Researcher: The target is a DUF4158 domain-containing protein from Poribacteria bacterium: MPKPTASTTYFFTQAEHEILKSICAYMVGVPCDTALDIPVITIDTFVKQLPKTLRTQLRFALFLFQWAPVIFIGKLRHFTQLDPPDAVRYIDTWAKSRLGVRRKLFRGLRDIAFLGYYSAR

The starting minibinder is: MTFKEAQLEFLKFFSSLFNDKADKEGEKYFKKYDLGKSYKKPDDLKESYEKMIIDFAKDRFGVEVEPD

Backbone model:
Amino acid sequence: MPKPTASTTYFFTQAEHEILKSICAYMVGVPCDTALDIPVITIDTFVKQLPKTLRTQLRFALFLFQWAPVIFIGKLRHFTQLDPPDAVRYIDTWAKSRLGVRRKLFRGLRDIAFLGYYSAR
Amino acid sequence: MTFKEAQLEFLKFFSSLFNDKADKEGEKYFKKYDLGKSYKKPDDLKESYEKMIIDFAKDRFGVEVEPD
Repeated sequence: MPKPTASTTYFFTQAEHEILKSICAYMVGVPCDTALDIPVITIDTFVKQLPKTLRTQLRFALFLFQWAPVIFIGKLRHFTQLDPPDAVRYIDTWAKSRLGVRRKLFRGLRDIAFLGYYSAR
Repeated sequence: MTFKEAQLEFLKFFSSLFNDKADKEGEKYFKKYDLGKSYKKPDDLKESYEKMIIDFAKDRFGVEVEPD
């Protein structure tokens, strides 16, 4: 994550930034590397323009998405630590969840990933 | 309206936990443009995503937008 300047403040923490990079990588099918820093900064810029309730939802979604493998499937690994096959399977459980909240949180994360990646290019 | 503004309105309208109707409409957009399972089949989806936002802006605001 680039250092903020005096004229720039980021909404997401460095930890949240790295989670978003991983999410972008899986959602659009590209390697998770420094090239995704720009898309995630783009997401941050857009998110600052959203209502407070939606910003809070996204922060909550990132936290649950990162920690849910530890909590719900008994893995001793966060989302960003999952091997690609496990990560794809994990993402699919959110997309197909019978719990509406999980599906809606996933859809929000997918939407901002697309926005970030295809707006930055 | 700019394309970036249309993207922002798409998020504002469809990404709420507290509006089931809006959530279902947003998912219909993603399904119509075959964007819902991107994590299983990595493809270049830029044109499909842009088309979705363009059509959303026309449908909701009656305006034509073009990608940046």

Modeller: All structures and outcomes here are computed predictions about the interface, not measurements.

Researcher: The first candidate changes lysine 4 to leucine, phenylalanine 30 to valine and leucine 35 to glutamine. On the target, the lysine touches Phe46, the phenylalanine Arg110, Asp111 and Phe114, and the leucine Phe114. Is predicted binding enhanced?

Modeller: No, greatly diminished. The binder shifts, its Val30 meets target Arg107, and its Gln35 has no lasting partner. Uncovering target Phe114 may contribute.

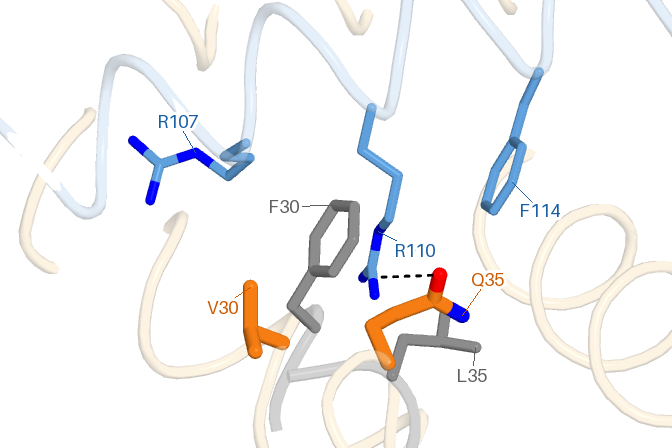
Phenylalanine 30 to valine and leucine 35 to glutamine, old binder overlaid on the new pose, with old side chains gray, new orange, and target Arg107, Arg110 and Phe114 blue. These views use one predicted model apiece and draw its polar contacts as dashes; the description keeps to bonds found in a majority of the models.

Researcher: Next come leucine 11 to lysine, serine 15 to lysine and leucine 17 to threonine. The leucines contact target residues including Leu50, Ile112 and Leu105; the serine hydrogen-bonds to Gln57 and Asp111. Is the predicted hold reduced?

Modeller: Yes, severely. No reliable pose emerges, plausibly because charged and polar groups suit that largely hydrophobic surface poorly.

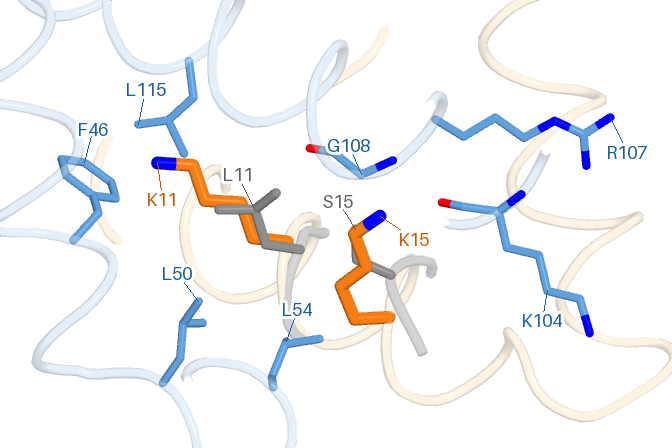
Serine 15 to lysine and leucine 11 to lysine, overlaid on the earlier pose, with target Leu50, Leu54 and Arg107.

Researcher: Take glutamate 27 to tyrosine, aspartate 44 to isoleucine and tyrosine 49 to isoleucine. The glutamate pairs with target Arg107 and Arg110, the aspartate grazes Tyr118, and the tyrosine covers Phe114, Leu115 and Tyr118. Which way does modelled binding move?

Modeller: Sharply downward. The binder cannot be placed confidently, perhaps because salt bridges and aromatic packing go together.

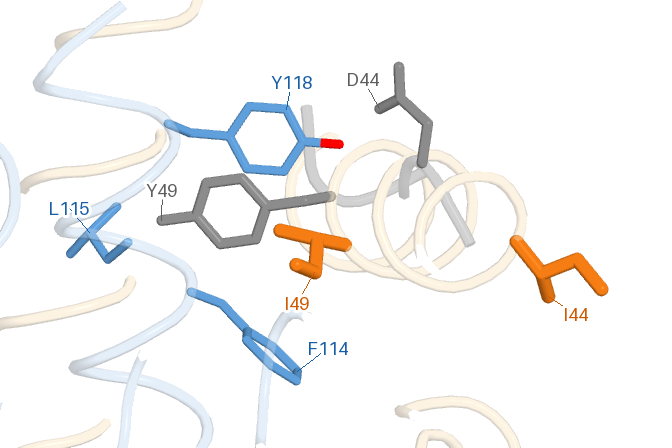
Tyrosine 49 to isoleucine and aspartate 44 to isoleucine, with target Phe114, Leu115 and Tyr118.

Researcher: Report the expected outcome of glutamine 7 to tyrosine, aspartate 23 to glutamine and glycine 36 to glutamate. The glutamine contacts target Leu115 and Ser119, the aspartate pairs with Arg107, and the glycine skims Arg110.

Modeller: Likely much impaired. Binder Tyr7 reaches target Phe114 and Tyr118, but the Ser119 hydrogen bond and the aspartate's salt bridge disappear. The pose shifts, possibly to accommodate the ring.

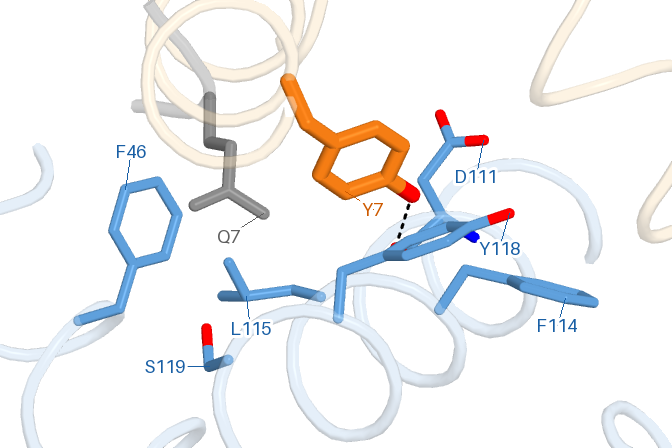
Glutamine 7 to tyrosine, with target Phe114, Leu115, Tyr118 and Ser119.

Researcher: Do lysine 4 to methionine and lysine 46 to glutamate enhance predicted binding? These lysines rest against target Phe46 and Tyr118, respectively.

Modeller: No, it diminishes. Both contacts persist, and binder Glu46 pairs with target Arg121. However, binder Ser38 and Tyr39 release target Met27, which may outweigh that gain.

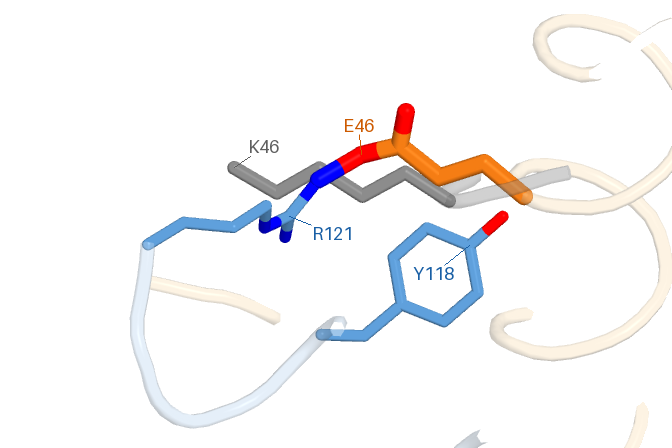
Lysine 46 to glutamate, with target Tyr118 and Arg121.

Researcher: Consider leucine 17 to isoleucine and lysine 46 to arginine. The leucine sits in a loop against target Gln57, Val101, Lys104 and Leu105; the lysine meets Tyr118. Does the modelled hold weaken?

Modeller: No, it becomes firmer, and this candidate replaces the starting design as the incumbent. Binder Ile17 keeps those partners except Val101. Binder Arg46 hydrogen-bonds to target Tyr118's backbone, which may help despite the like charge of Arg121 nearby.

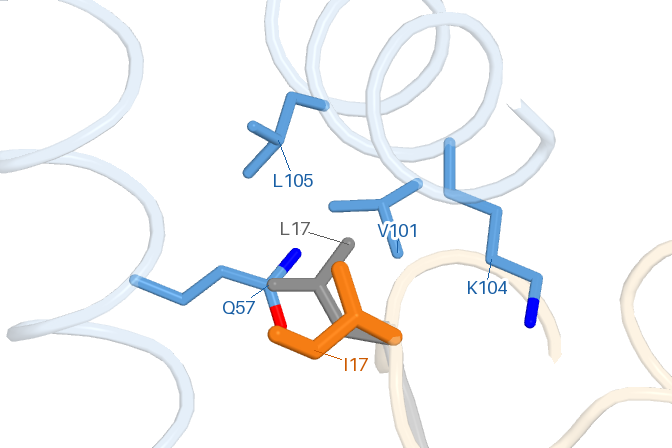
Leucine 17 to isoleucine, with target Gln57, Val101, Lys104 and Leu105.

Researcher: Where do phenylalanine 14 to tyrosine, phenylalanine 30 to histidine and leucine 45 to valine move predicted binding? On the target, the first brushes Arg107, the second contacts Arg110, Asp111 and Phe114, and the third Phe114 and Tyr118.

Modeller: Downward. Binder His30 hydrogen-bonds to target Asp111 but leaves Phe114, and the valine lacks leucine's backbone bond to Tyr118. New polar contacts apparently fail to compensate.

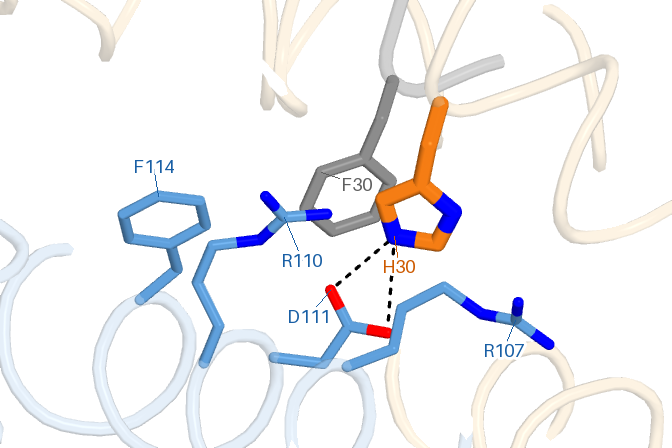
Phenylalanine 30 to histidine, with target Arg107, Asp111 and Phe114.

Researcher: Give the expected outcome of aspartate 43 to leucine, leucine 45 to aspartate and arginine 46 to tyrosine. All three sit in the third helix and touch target Tyr118, the aspartate only faintly.

Modeller: Likely impaired relative to the incumbent. Binder Asp45 loses the packing against target Phe114 and Tyr118, and arginine's hydrogen bond goes too. A carboxylate probably suits those rings poorly.

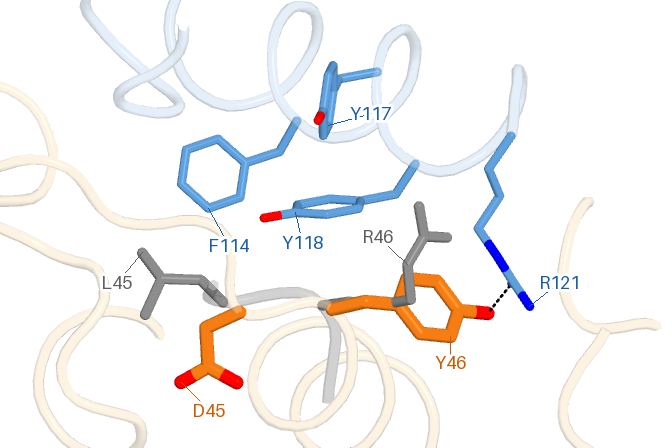
Arginine 46 to tyrosine and leucine 45 to aspartate, with target Phe114, Tyr118 and Arg121.

Researcher: Now glutamate 27 to arginine, phenylalanine 30 to tyrosine and leucine 45 to isoleucine. The glutamate currently just grazes target Arg107; the others both contact Phe114. Is computed binding enhanced?

Modeller: No, diminished. Binder Tyr30 adds a hydrogen bond to target Asp111, but binder Arg27 puts positive charge beside target Arg107, and binder Tyr39 leaves target Asp92. Repulsion may contribute.

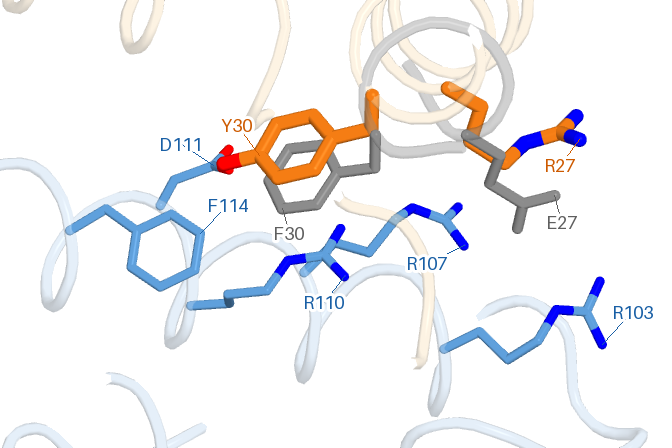
Phenylalanine 30 to tyrosine and glutamate 27 to arginine, with target Arg107, Arg110 and Asp111.

Researcher: Do glutamine 7 to lysine, phenylalanine 30 to aspartate and tyrosine 39 to glycine loosen the predicted hold? The glutamine contacts target Phe46, Leu115 and Ser119, the phenylalanine Arg110, Asp111 and Phe114, and the tyrosine a patch including Met27, Asp92 and Phe106.

Modeller: No, it tightens, making this the incumbent. Binder Lys7 keeps glutamine's partners, Gly39 has no stable contact, and Asp30 forms salt bridges with target Arg107 and Arg110. Matching those charges plausibly helps, though no change is isolated.

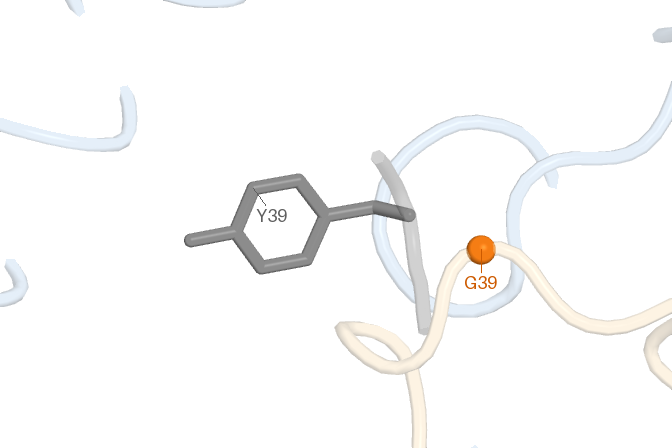
Tyrosine 39 to glycine, with the old binder overlaid on the new pose.

Researcher: In what direction do phenylalanine 10 to methionine and tyrosine 49 to leucine move modelled binding? The phenylalanine lies against target Asp111, the tyrosine against Phe114, Leu115 and Tyr118.

Modeller: Downward. Binder Leu49 retains those neighbours, while Met10 merely brushes target Leu115. Broad rings may fill both sites better.

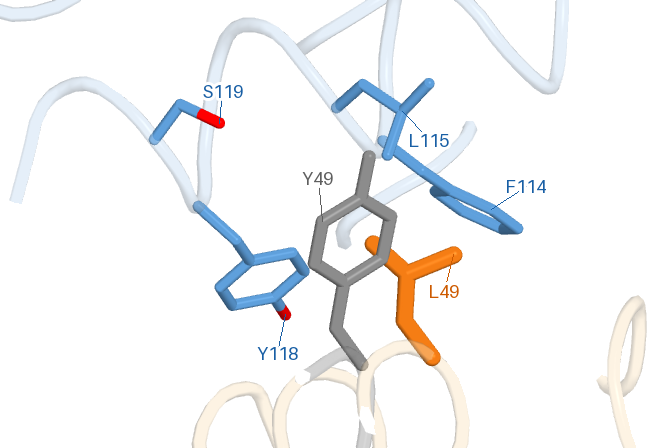
Tyrosine 49 to leucine, with target Phe114, Leu115 and Tyr118.

Researcher: Report the expected effect of phenylalanine 10 to tryptophan, isoleucine 17 to valine and leucine 45 to methionine. The phenylalanine touches target Asp111, the isoleucine Gln57, Lys104 and Leu105, and the leucine Tyr118.

Modeller: Likely improved, so this becomes the incumbent. Binder Val17 keeps its backbone hydrogen bonds, and Met45 stays against target Tyr118. Binder Trp10 both packs and hydrogen-bonds with target Asp111; its ring NH, which phenylalanine lacks, may contribute.

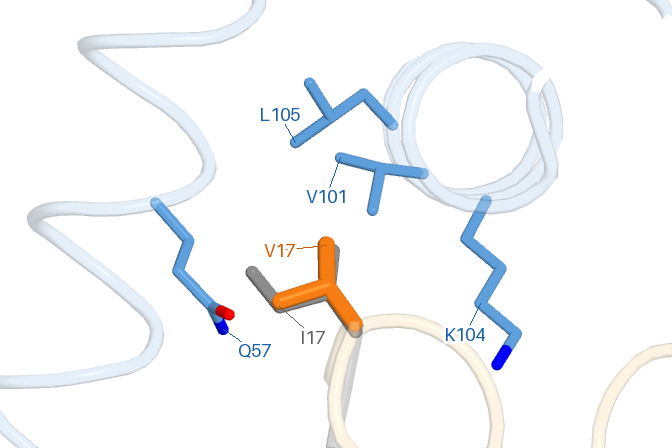
Isoleucine 17 to valine, with target Gln57, Lys104 and Leu105.

Researcher: Is predicted binding enhanced by aspartate 23 to histidine and serine 38 to isoleucine? The aspartate now pairs with target Arg103; the loop serine has no consistent partner.

Modeller: No, diminished. Binder Ile38 reaches target Met27, Ile91 and Arg110, and the histidine meets Lys104, but losing the salt bridge may cost more.

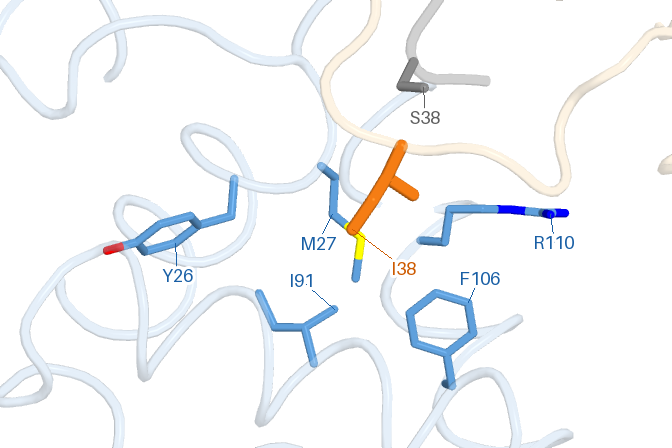
Serine 38 to isoleucine, old binder overlaid on the new pose, with target Met27, Ile91 and Arg110.

Researcher: Suppose aspartate 23 to histidine and serine 38 to isoleucine come with aspartate 30 to leucine, replacing the partner of target Arg107 and Arg110. Is the modelled hold reduced?

Modeller: Yes, reduced. Binder Leu30 touches target Phe114, and binder Glu27 takes over both arginines, apparently without making up for the missing aspartates.

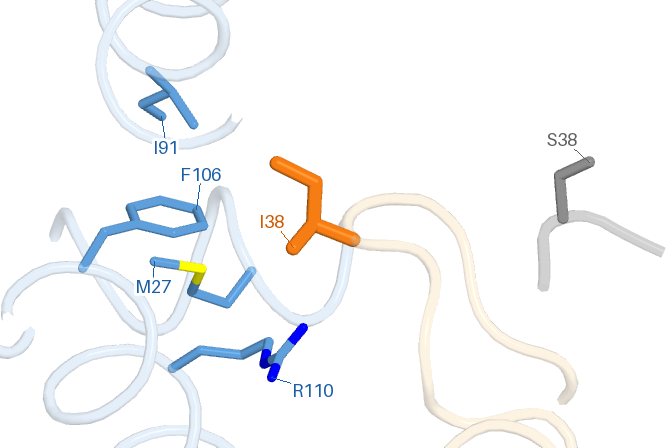
Serine 38 to isoleucine, old binder overlaid on the new pose, with target Met27, Phe106 and Arg110.

Researcher: Which way do lysine 4 to tyrosine, serine 15 to asparagine and aspartate 43 to tryptophan send predicted binding? The lysine contacts target Phe46 and Gln49, the serine skims Leu54, Gln57 and Gly108, and the aspartate hydrogen-bonds to Tyr117.

Modeller: Steeply downward. Binder Trp43 finds no steady partner, and Asn15 presses against target Gly108. Nearby binder Trp10 and Phe14 lose their packing, suggesting crowding.

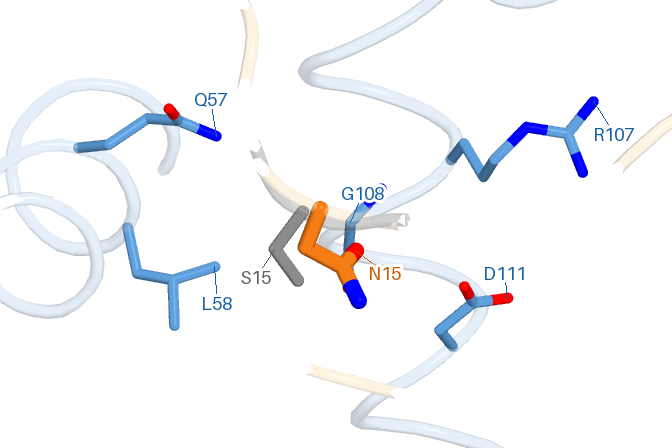
Serine 15 to asparagine, with target Gln57, Gly108 and Asp111.

Researcher: What is expected from leucine 8 to tryptophan, tryptophan 10 to histidine and proline 42 to tryptophan? The leucine touches target Phe46 and Gln49, the tryptophan Asp111, and the proline Val28, Val30, Tyr117 and Tyr118.

Modeller: Likely far weaker binding. Both new tryptophans make contacts, but the pose shifts and binder His10 scarcely reaches target Asp111. Their bulk may displace the binder.

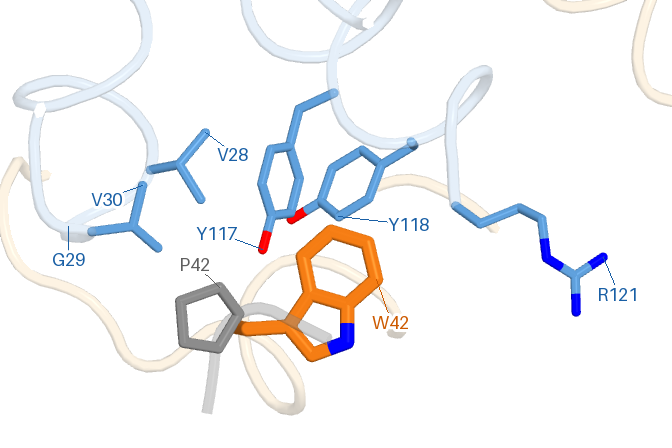
Proline 42 to tryptophan, with target Val28, Tyr117, Tyr118 and Arg121.

Researcher: Which design is best overall?

Modeller: The incumbent, predicted to bind far better than the start. It carries Lys7, Trp10, Val17, Asp30, Gly39, Met45 and Arg46: MTFKEAKLEWLKFFSSVFNDKADKEGEKYDKKYDLGKSGKKPDDMRESYEKMIIDFAKDRFGVEVEPD

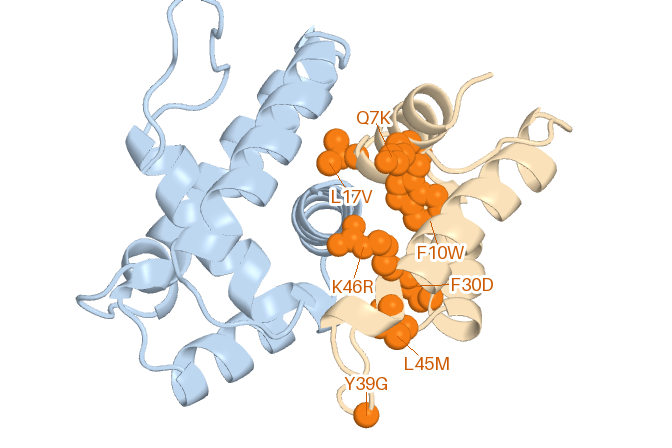
The final complex, target pale blue and binder pale orange, with side chains that differ from the start as orange spheres.

Researcher: What does this target want from a binder?

Modeller: The changes come in groups, so individual preferences are inferences. The predictions favor binder Leu8 and Leu11 against the target's Phe46, Leu50 and Ile112 surface, tryptophan at binder position 10 beside target Asp111, and a branched hydrophobic residue at binder position 17, its backbone bonded to target Gln57 and Lys104.

They also favor acids at binder positions 20, 23 and 30, facing target Lys104, Arg103, Arg107 and Arg110. Binder Pro42, Met45, Arg46 and the aromatic Tyr49 gather around target Tyr118.

They argue against charge at binder positions 11 and 45, positive charge at 27, larger side chains at 15, and bulky rings at 7, 8 and 42. Added contacts often accompany weaker predicted binding when existing ones are lost.